# Mutating a minibinder against ferrous iron transport protein A

The target is bacterial ferrous iron transport protein A.

Target sequence: MTLEALAVGTQWRVLGFQKGSADYRKRLLALGVTPGVEFSVSRVAPLGDPIELRLRGAAISVRKGEAQILILEKC

Starting binder sequence: QKGDYYNLNVNFYDKNKNLLDVKSERIPKSGGLPKPGKYGNPQVPEGPKDAIKKIIKKIEKVDPKAIKKIKKELKKADIVSIVFVPEQ

Computed backbone of the complex, before any changes:
């Protein structure tokens, strides 16, 4: 999945995490970005990084590099 | 150890509510800080940074280094949002 697909107004479900970065996985999990959660993209900074997600009633932002490890399904 | 911290997600916006940056900080839990739900309901809603002065001071009392690390972004931003996410 490319980061350009995470456009404002799109909605996604987290399926899991790509292998290779346990640190990024831990950070995403700590913010509630867990398998099964649905989120929408509410804002994207002008240079495409960071990306603001709305999930579980909160607006959290993640770095582009962190988001790249997500395995996502478009809702 | 693991249950003794919050992971902060601090979002910075300009006056038109465009997202500028995000900073992540890990701070000790302490009395006086908001009591968020499991995944950190928005505890400091989006608002002018002057409106969040109280919570910034509370965070600074708990961990001055965390505030020091984000001071540049705080000076640049017009609007700030802070989510306190309990560390598992």
């Amino acid at each position: 999945m490319t980061l350009e697909a995470l456009a404002v107004g799109t909605q996604w479900r987290v399926l899991g995490f790509q292998k290779g970065s346990a640190d990024y996985r831990k950070r995403l999990l700590a913010l509630g970005v867990t398998p099964g959660v649905e989120f929408s993209v509410s804002r994207v900074a002008p240079l495409g990084d960071p990306i603001e997600l709305r999930l579980r009633g909160a607006a959290i932002s993640v770095r582009k590099g962190e988001a790249q490890i997500l395995i996502l399904e478009k809702c | 150890q693991k249950g003794d911290y919050y992971n902060l997600n601090v979002n910075f916006y300009d006056k038109n509510k465009n997202l500028l940056d995000v900073k992540s900080e890990r701070i000790p839990k302490s009395g006086g800080l908001p009591k968020p739900g499991k995944y950190g309901n928005p505890q400091v809603p989006e608002g002018p940074k002057d409106a969040i002065k109280k919570i910034i001071k509370k965070i600074e009392k708990v961990d001055p280094k965390a505030i020091k690390k984000i001071k540049k972004e705080l000076k640049k931003a017009d609007i700030v949002s802070i989510v306190f996410v309990p560390e598992q």

Nothing here has been assayed: every structure and every effect on binding is a model's prediction.

## 1. Val22Met

Binder Val22, on the second strand, rests against target Pro50, Ser61 and Arg63, and its backbone hydrogen bonds to that arginine. Does Val22Met make the binder stickier?

Result: Yes, it is predicted to be stickier, and this design becomes the incumbent, the best so far and the base for further mutations. Methionine keeps valine's contacts and adds target Val62, probably because its longer, flexible chain reaches farther. The gain comes even though binder Asn9 and Asn11 lose hydrogen bonds to the target's Ser61 backbone, and Asn9 leaves target Ile60.

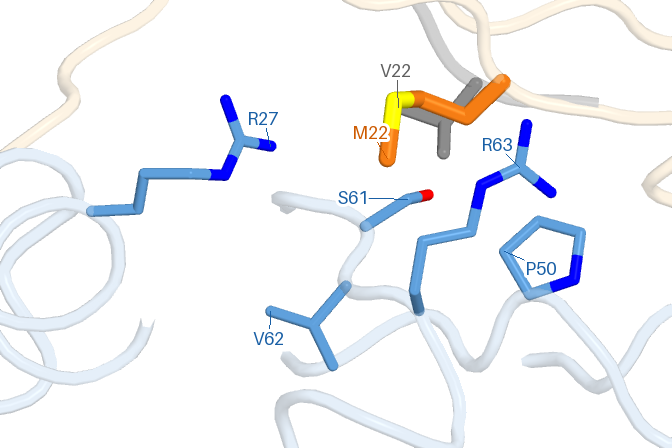
Val22Met, with the old side chain gray, the new one orange, and target residues including Pro50, Ser61, Val62 and Arg63 blue. In every panel, a dashed line is a polar contact in that particular model; only those that persist from model to model count as bonds in the text.

## 2. Tyr13Thr/Met22Tyr/Gln88Met

Binder Tyr13, on the first strand, lies against target Arg43 and hydrogen bonds to Glu52. The binder's Met22 covers the patch around target Pro50, and its terminal Gln88 meets target Ala30. In which direction does Tyr13Thr/Met22Tyr/Gln88Met push binding?

Result: Sharply downward, in the prediction, and no reliable bound arrangement emerges. Threonine may be too short to reach target Glu52, but any of these mutations could be responsible.

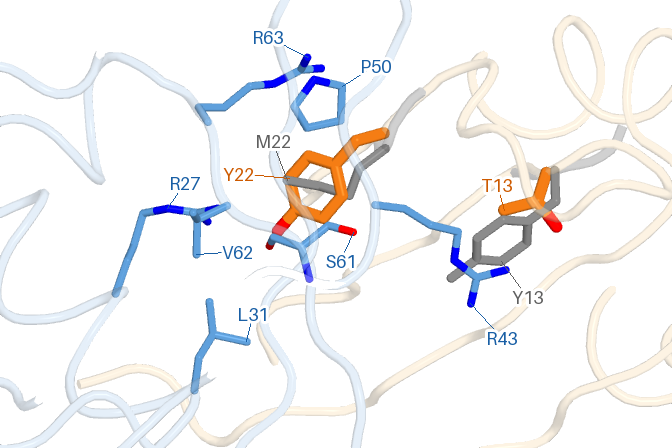
Met22Tyr and Tyr13Thr overlaid on the earlier pose, near target Arg43, Pro50 and Arg63.

## 3. Leu19Ile/Asp21Gln/Met22Arg

Binder Leu19, in a loop, nestles against target Arg43, Ala45 and Pro50. Binder Asp21 forms a salt bridge with target Arg63, which Met22 also contacts. Does Leu19Ile/Asp21Gln/Met22Arg hurt binding?

Result: Yes, predicted binding suffers badly, and the binder cannot be placed with confidence. Removing an acid and adding a positive charge beside target Arg63 could turn attraction into repulsion.

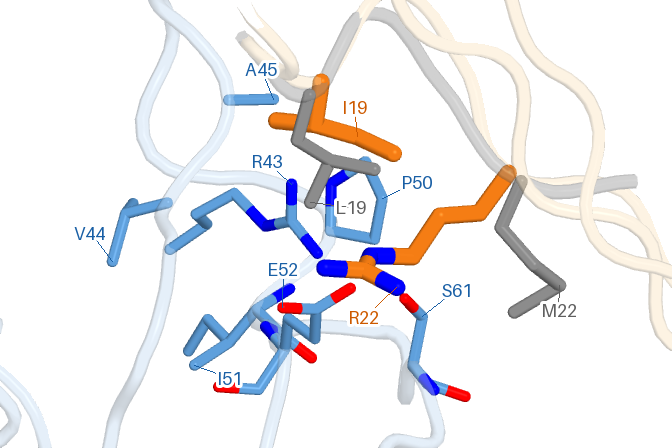
Met22Arg and Leu19Ile overlaid on the earlier pose, near target Arg43, Pro50 and Ser61.

## 4. Tyr13Ile/Leu19Val/Tyr39Ser

Binder Tyr13 and Leu19 both lean on target Arg43, while the binder's loop residue Tyr39 touches target Gly32, Thr34 and Arg56. What word describes the effect of Tyr13Ile/Leu19Val/Tyr39Ser on binding?

Result: Decline, predicted to be steep. The complex is too uncertain to inspect, but each side chain shrinks, so lost packing is a plausible cause.

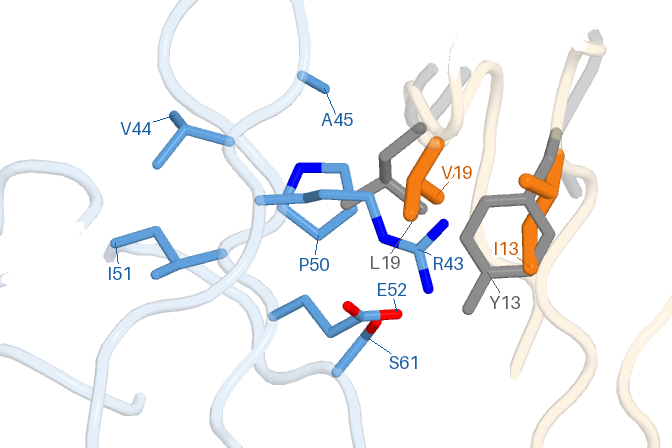
Leu19Val and Tyr13Ile overlaid on the earlier pose, near target Arg43, Pro50 and Glu52.

## 5. Tyr13Leu/Lys17Glu/Asp21Tyr

The binder's loop residue Lys17 hydrogen bonds through its backbone to target Arg43. Binder Tyr13 and Asp21 pair with target Glu52 and Arg63, respectively. Does Tyr13Leu/Lys17Glu/Asp21Tyr strengthen the binder's hold?

Result: No, the modelled hold is far weaker, with no dependable pose. Leucine lacks the hydroxyl at 13 and tyrosine lacks the charge at 21, which could undo both polar pairings.

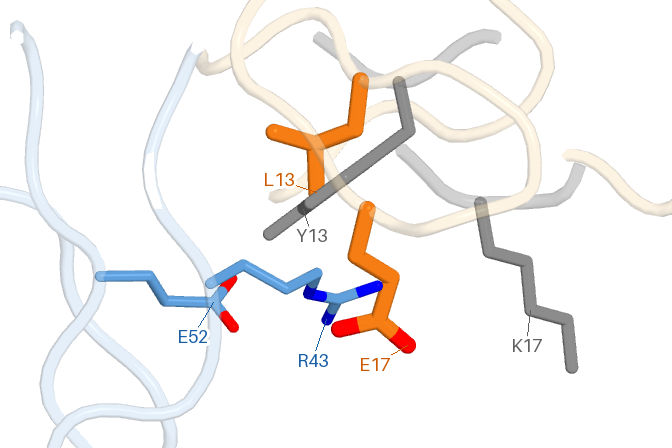
Lys17Glu and Tyr13Leu overlaid on the earlier pose, near target Arg43 and Glu52.

## 6. Tyr13Trp/Glu46Asp

Binder Glu46, in a loop, forms a salt bridge with target Arg43 and sits near the like-charged Glu52. Binder Tyr13 contacts the same pair. Could Tyr13Trp/Glu46Asp boost affinity?

Result: No, expected affinity drops greatly, and the binder's position becomes uncertain. Both swaps keep their chemical class, so geometry may be the problem: a larger ring, a shorter acid, or both.

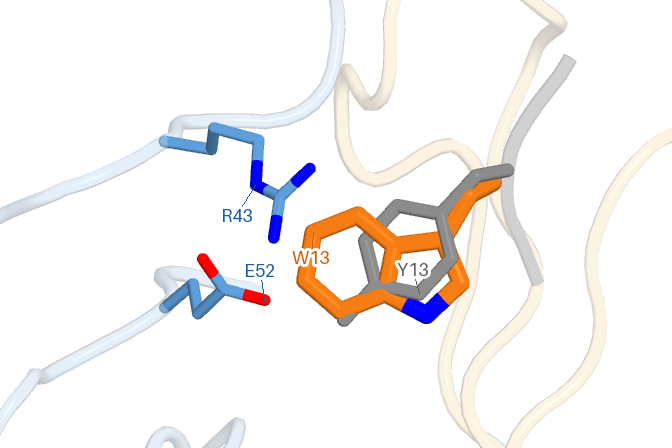
Tyr13Trp overlaid on the earlier pose, near target Arg43 and Glu52.

## 7. Lys17Trp

Binder Lys17 engages target Arg43 through its backbone alone. Does Lys17Trp make the binder stickier?

Result: No, it is predicted to be much less sticky, with no trustworthy docking. This mutation suffices to do the damage, yet the contacts do not explain why, since tryptophan has the same backbone atoms.

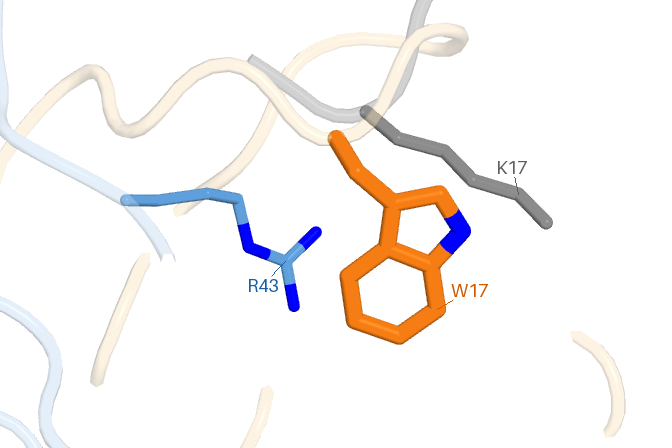
Lys17Trp overlaid on the earlier pose, beside target Arg43.

## 8. Asn11Tyr/Tyr13Asn/Val85Asn

Binder Asn11 hydrogen bonds to target Ser61, and binder Tyr13 to target Glu52. Val85, on the binder's third strand, sits against target Ala30 and Leu31. Which way does Asn11Tyr/Tyr13Asn/Val85Asn move binding?

Result: Far downward, by prediction, leaving the complex unresolved. A polar amide at 85 probably suits those nonpolar helix residues poorly, though disrupted hydrogen bonds at 11 and 13 could matter as much.

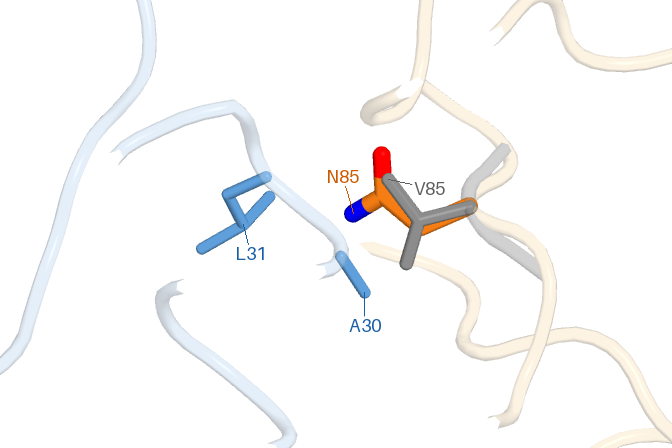
Val85Asn overlaid on the earlier pose, near target Ala30 and Leu31.

## 9. Lys17Phe

An aromatic ring replaces the charged side chain of binder Lys17, whose backbone bonds to target Arg43. Does Lys17Phe harm binding?

Result: Yes, computed binding suffers severely, and no convincing pose remains. Taken with the tryptophan result, this suggests that lysine's charge or flexibility supports the loop in a way its contacts do not reveal.

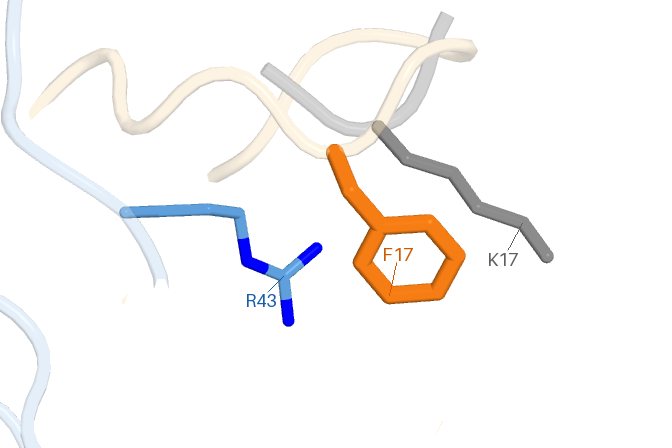
Lys17Phe overlaid on the earlier pose, beside target Arg43.

## 10. Leu19Phe

Binder Leu19 fits against target Arg43, Ala45 and Pro50. What does Leu19Phe do to binding?

Result: Decline, and a large one in the model, which finds no secure placement. Phenylalanine is also hydrophobic, so the site may need leucine's particular shape. The losing designs with isoleucine or valine are consistent with that, although they carry other mutations.

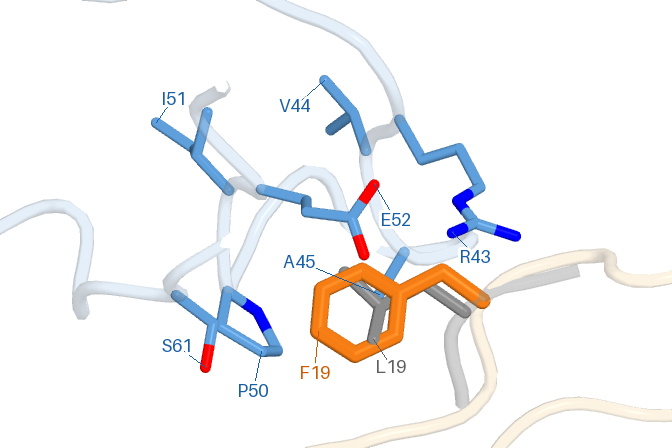
Leu19Phe with target residues including Arg43, Ala45 and Pro50.

## 11. Lys17Leu/Leu19His/Pro42Ser

Binder Lys17 and Leu19 both meet target Arg43, and Pro42, in another binder loop, rests on target Ala58. Does Lys17Leu/Leu19His/Pro42Ser tighten the binder's grip?

Result: No, the predicted grip is much weaker, and new contacts cannot be assigned. Positions 17 and 19 are already sensitive individually, and losing the rigid proline may loosen its loop too.

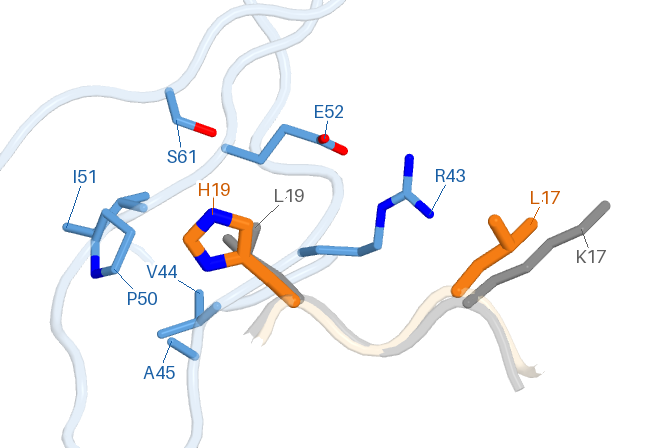
Leu19His and Lys17Leu overlaid on the earlier pose, near target Arg43, Ala45 and Pro50.

## 12. Tyr13Met/Asp21Glu

Binder Tyr13 contacts target Arg43 and Glu52, while binder Asp21 pairs with target Arg63. Could Tyr13Met/Asp21Glu raise affinity?

Result: No, computed affinity falls a long way, without a reliable structure. Methionine cannot supply tyrosine's hydroxyl, and glutamate may hold its charge too far out. These effects cannot be separated here.

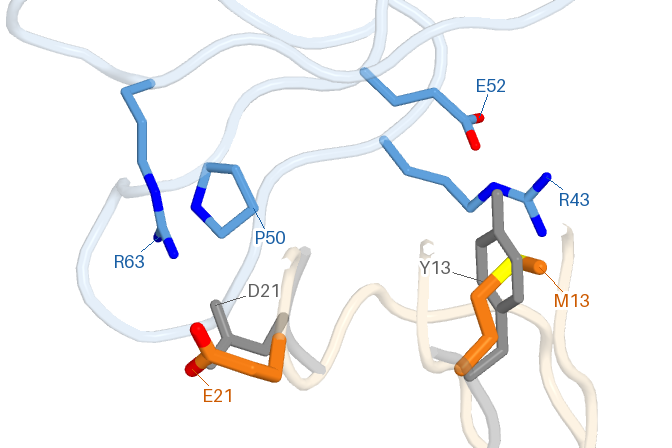
Tyr13Met and Asp21Glu overlaid on the earlier pose, near target Arg43, Glu52 and Arg63.

## 13. Asn7Asp/Leu19Phe/Val44Tyr

Binder Asn7, on the first strand, grazes target Arg27. The binder's Leu19 occupies the patch around target Ala45, and its loop residue Val44 has no steady partner. Does Asn7Asp/Leu19Phe/Val44Tyr make a stickier binder?

Result: No, it is modelled as far less sticky, and it docks differently. Binder Asp7 now meets target Lys19, binder Phe19 lies on target Thr34 and Pro35, and binder Tyr44 touches target Leu15 and hydrogen bonds to Glu73. These contacts apparently fail to make up for the original arrangement.

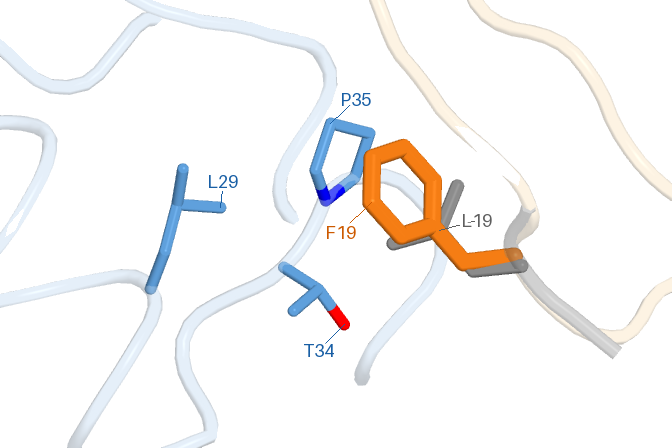
Leu19Phe with the old binder overlaid on the new pose, near target Leu29, Thr34 and Pro35.

## 14. Lys17Gly/Leu20Ile/Asp21Asn

Binder Leu20 brushes target Ala45, while binder Lys17 and Asp21 hold target Arg43 and Arg63, respectively. In which direction does Lys17Gly/Leu20Ile/Asp21Asn send binding?

Result: Steeply downward, according to the model, with the pose left in doubt. Neutral asparagine cannot form the salt bridge, and glycine again removes whatever lysine contributes, so either may play a part.

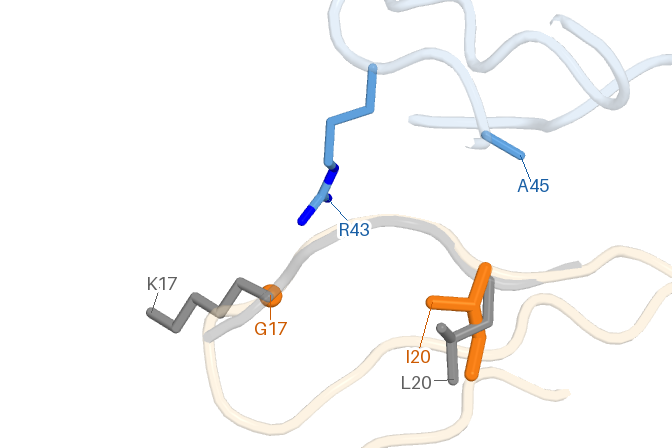
Lys17Gly and Leu20Ile overlaid on the earlier pose, near target Arg43 and Ala45.

## 15. Leu19Val/Asp21His/Met22Leu

Binder Leu19 and Met22 share target Pro50, and binder Asp21 balances the charge of target Arg63. Would Leu19Val/Asp21His/Met22Leu hurt binding?

Result: Yes, binding is expected to suffer heavily, and no clear complex emerges. Shorter hydrophobic side chains may fit less well, and histidine offers the arginine no negative charge.

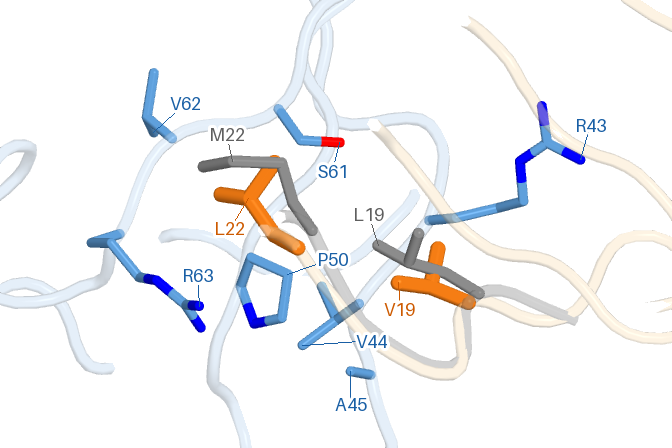
Met22Leu and Leu19Val overlaid on the earlier pose, near target Ala45, Pro50 and Arg63.

## 16. Asn9Trp/Met22Asp

Binder Asn9, on the first strand, only skims target Arg27, Leu31 and Ser61. Binder Met22 lies across target Pro50 and Ser61 through Arg63. What word sums up the effect of Asn9Trp/Met22Asp?

Result: Decline, predicted to be severe, with no credible placement. Burying an acid where methionine sat would probably be costly, and tryptophan may crowd position 9.

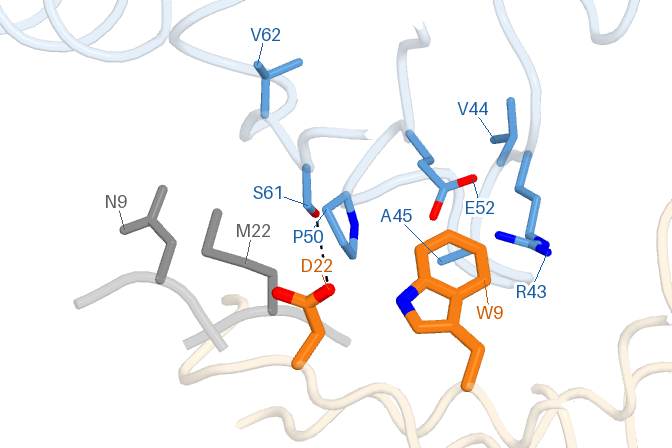
Met22Asp and Asn9Trp with target residues including Pro50, Ser61 and Val62.

## 17. Asp21Phe/Gly40Glu

Binder Asp21 pairs with target Arg63, and the binder's loop residue Gly40 lightly touches target Ala30, Leu31 and Ile60. Does Asp21Phe/Gly40Glu strengthen binding?

Result: No, predicted binding is far weaker and the geometry uncertain. The likely trouble is that an acid disappears beside an arginine while another appears beside nonpolar residues.

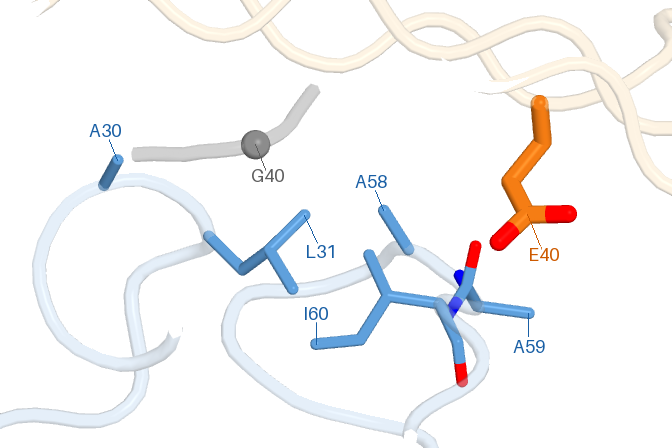
Gly40Glu overlaid on the earlier pose, near target Ala30, Leu31 and Ile60.

## 18. Asn9Asp/Pro86Lys

Binder Asn9 makes glancing contact with target Arg27, Leu31 and Ser61, as Pro86, in the binder's tail, does with target Ala30. Could Asn9Asp/Pro86Lys boost affinity?

Result: Yes, expected affinity rises, and both mutations join Val22Met in the incumbent. Binder Asp9 forms a salt bridge with target Arg27, while binder Lys86 still only grazes Ala30 and binder Met22 loses target Val62. Adding a complementary charge with almost no change in size is the likeliest explanation, though neither mutation is tested alone.

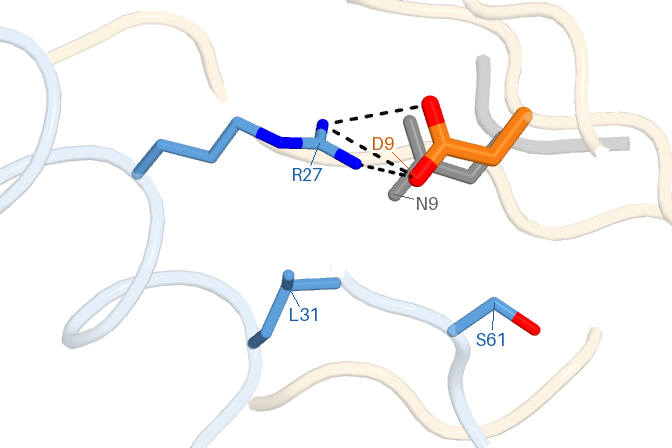
Asn9Asp with target Arg27, Leu31 and Ser61.

## 19. Ser24Thr/Asn41Gln/Ala51Ser

Ser24, on the binder's second strand, brushes target Arg27 and Arg63, and its loop residue Asn41 skims target Ala58. Ala51, in the binder's helix, makes no lasting contact. Does Ser24Thr/Asn41Gln/Ala51Ser make the binder stickier?

Result: Yes, it is predicted to be stickier, and it becomes the incumbent. The new side chains engage little: Thr24 grazes target Arg27, Gln41 grazes target Ala58, and Ser51 has no steady partner. Elsewhere, binder Gly40 gains a backbone-to-backbone hydrogen bond with target Ala30, which binder Gln88 leaves. A subtle loop adjustment may be responsible, but no single mutation can be credited.

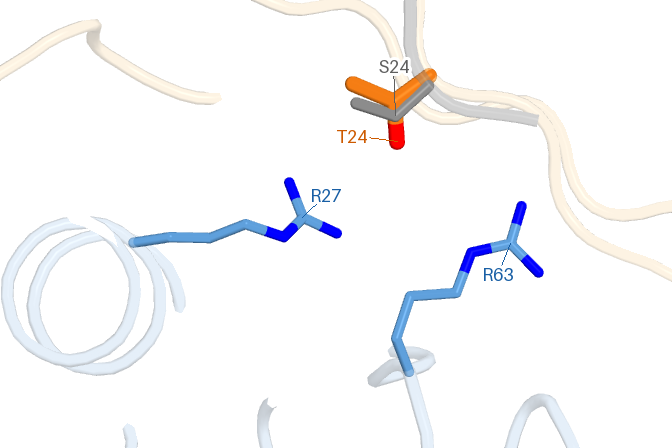
Ser24Thr with target Arg27 and Arg63.

## What this target wants from a binder

The best design is number 19, carrying Asn9Asp/Val22Met/Ser24Thr/Asn41Gln/Ala51Ser/Pro86Lys. It is predicted to bind far better than the start, with a confidently modelled interface.

Final binder sequence: QKGDYYNLDVNFYDKNKNLLDMKTERIPKSGGLPKPGKYGQPQVPEGPKDSIKKIIKKIEKVDPKAIKKIKKELKKADIVSIVFVKEQ

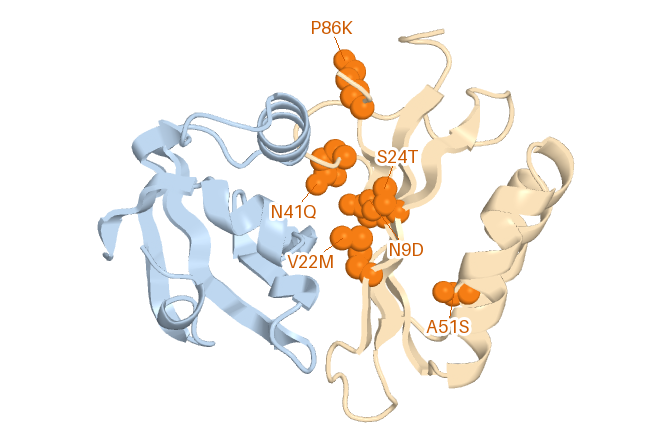
The final complex, with the target pale blue, the binder pale orange, and side chains that differ from the start as orange spheres.

The predictions favor acids facing the target's arginines: binder Asp9 with Arg27, Asp21 with Arg63, and Glu46 with Arg43. They also favor well-fitted hydrophobic side chains around target Pro50, with leucine at binder position 19 and methionine at 22. Val22Met is the only gain isolated to one mutation, although its added contact with target Val62 does not persist.

The final binder also keeps Tyr13 against target Arg43 and Glu52, Asn11 bonded to target Ser61, and Val83 and Val85 on the nonpolar surface of target Ile60, Ala30 and Leu31. The backbones of binder Tyr39 and Gly40 hydrogen bond to that of target Ala30.

The clearest things to avoid, by prediction, are tryptophan or phenylalanine in place of binder Lys17 and phenylalanine in place of Leu19. Every design that replaces binder Tyr13 or Asp21 also fares much worse, though always alongside other mutations. The predictions favor keeping these residues and making modest changes where the binder only lightly meets the target.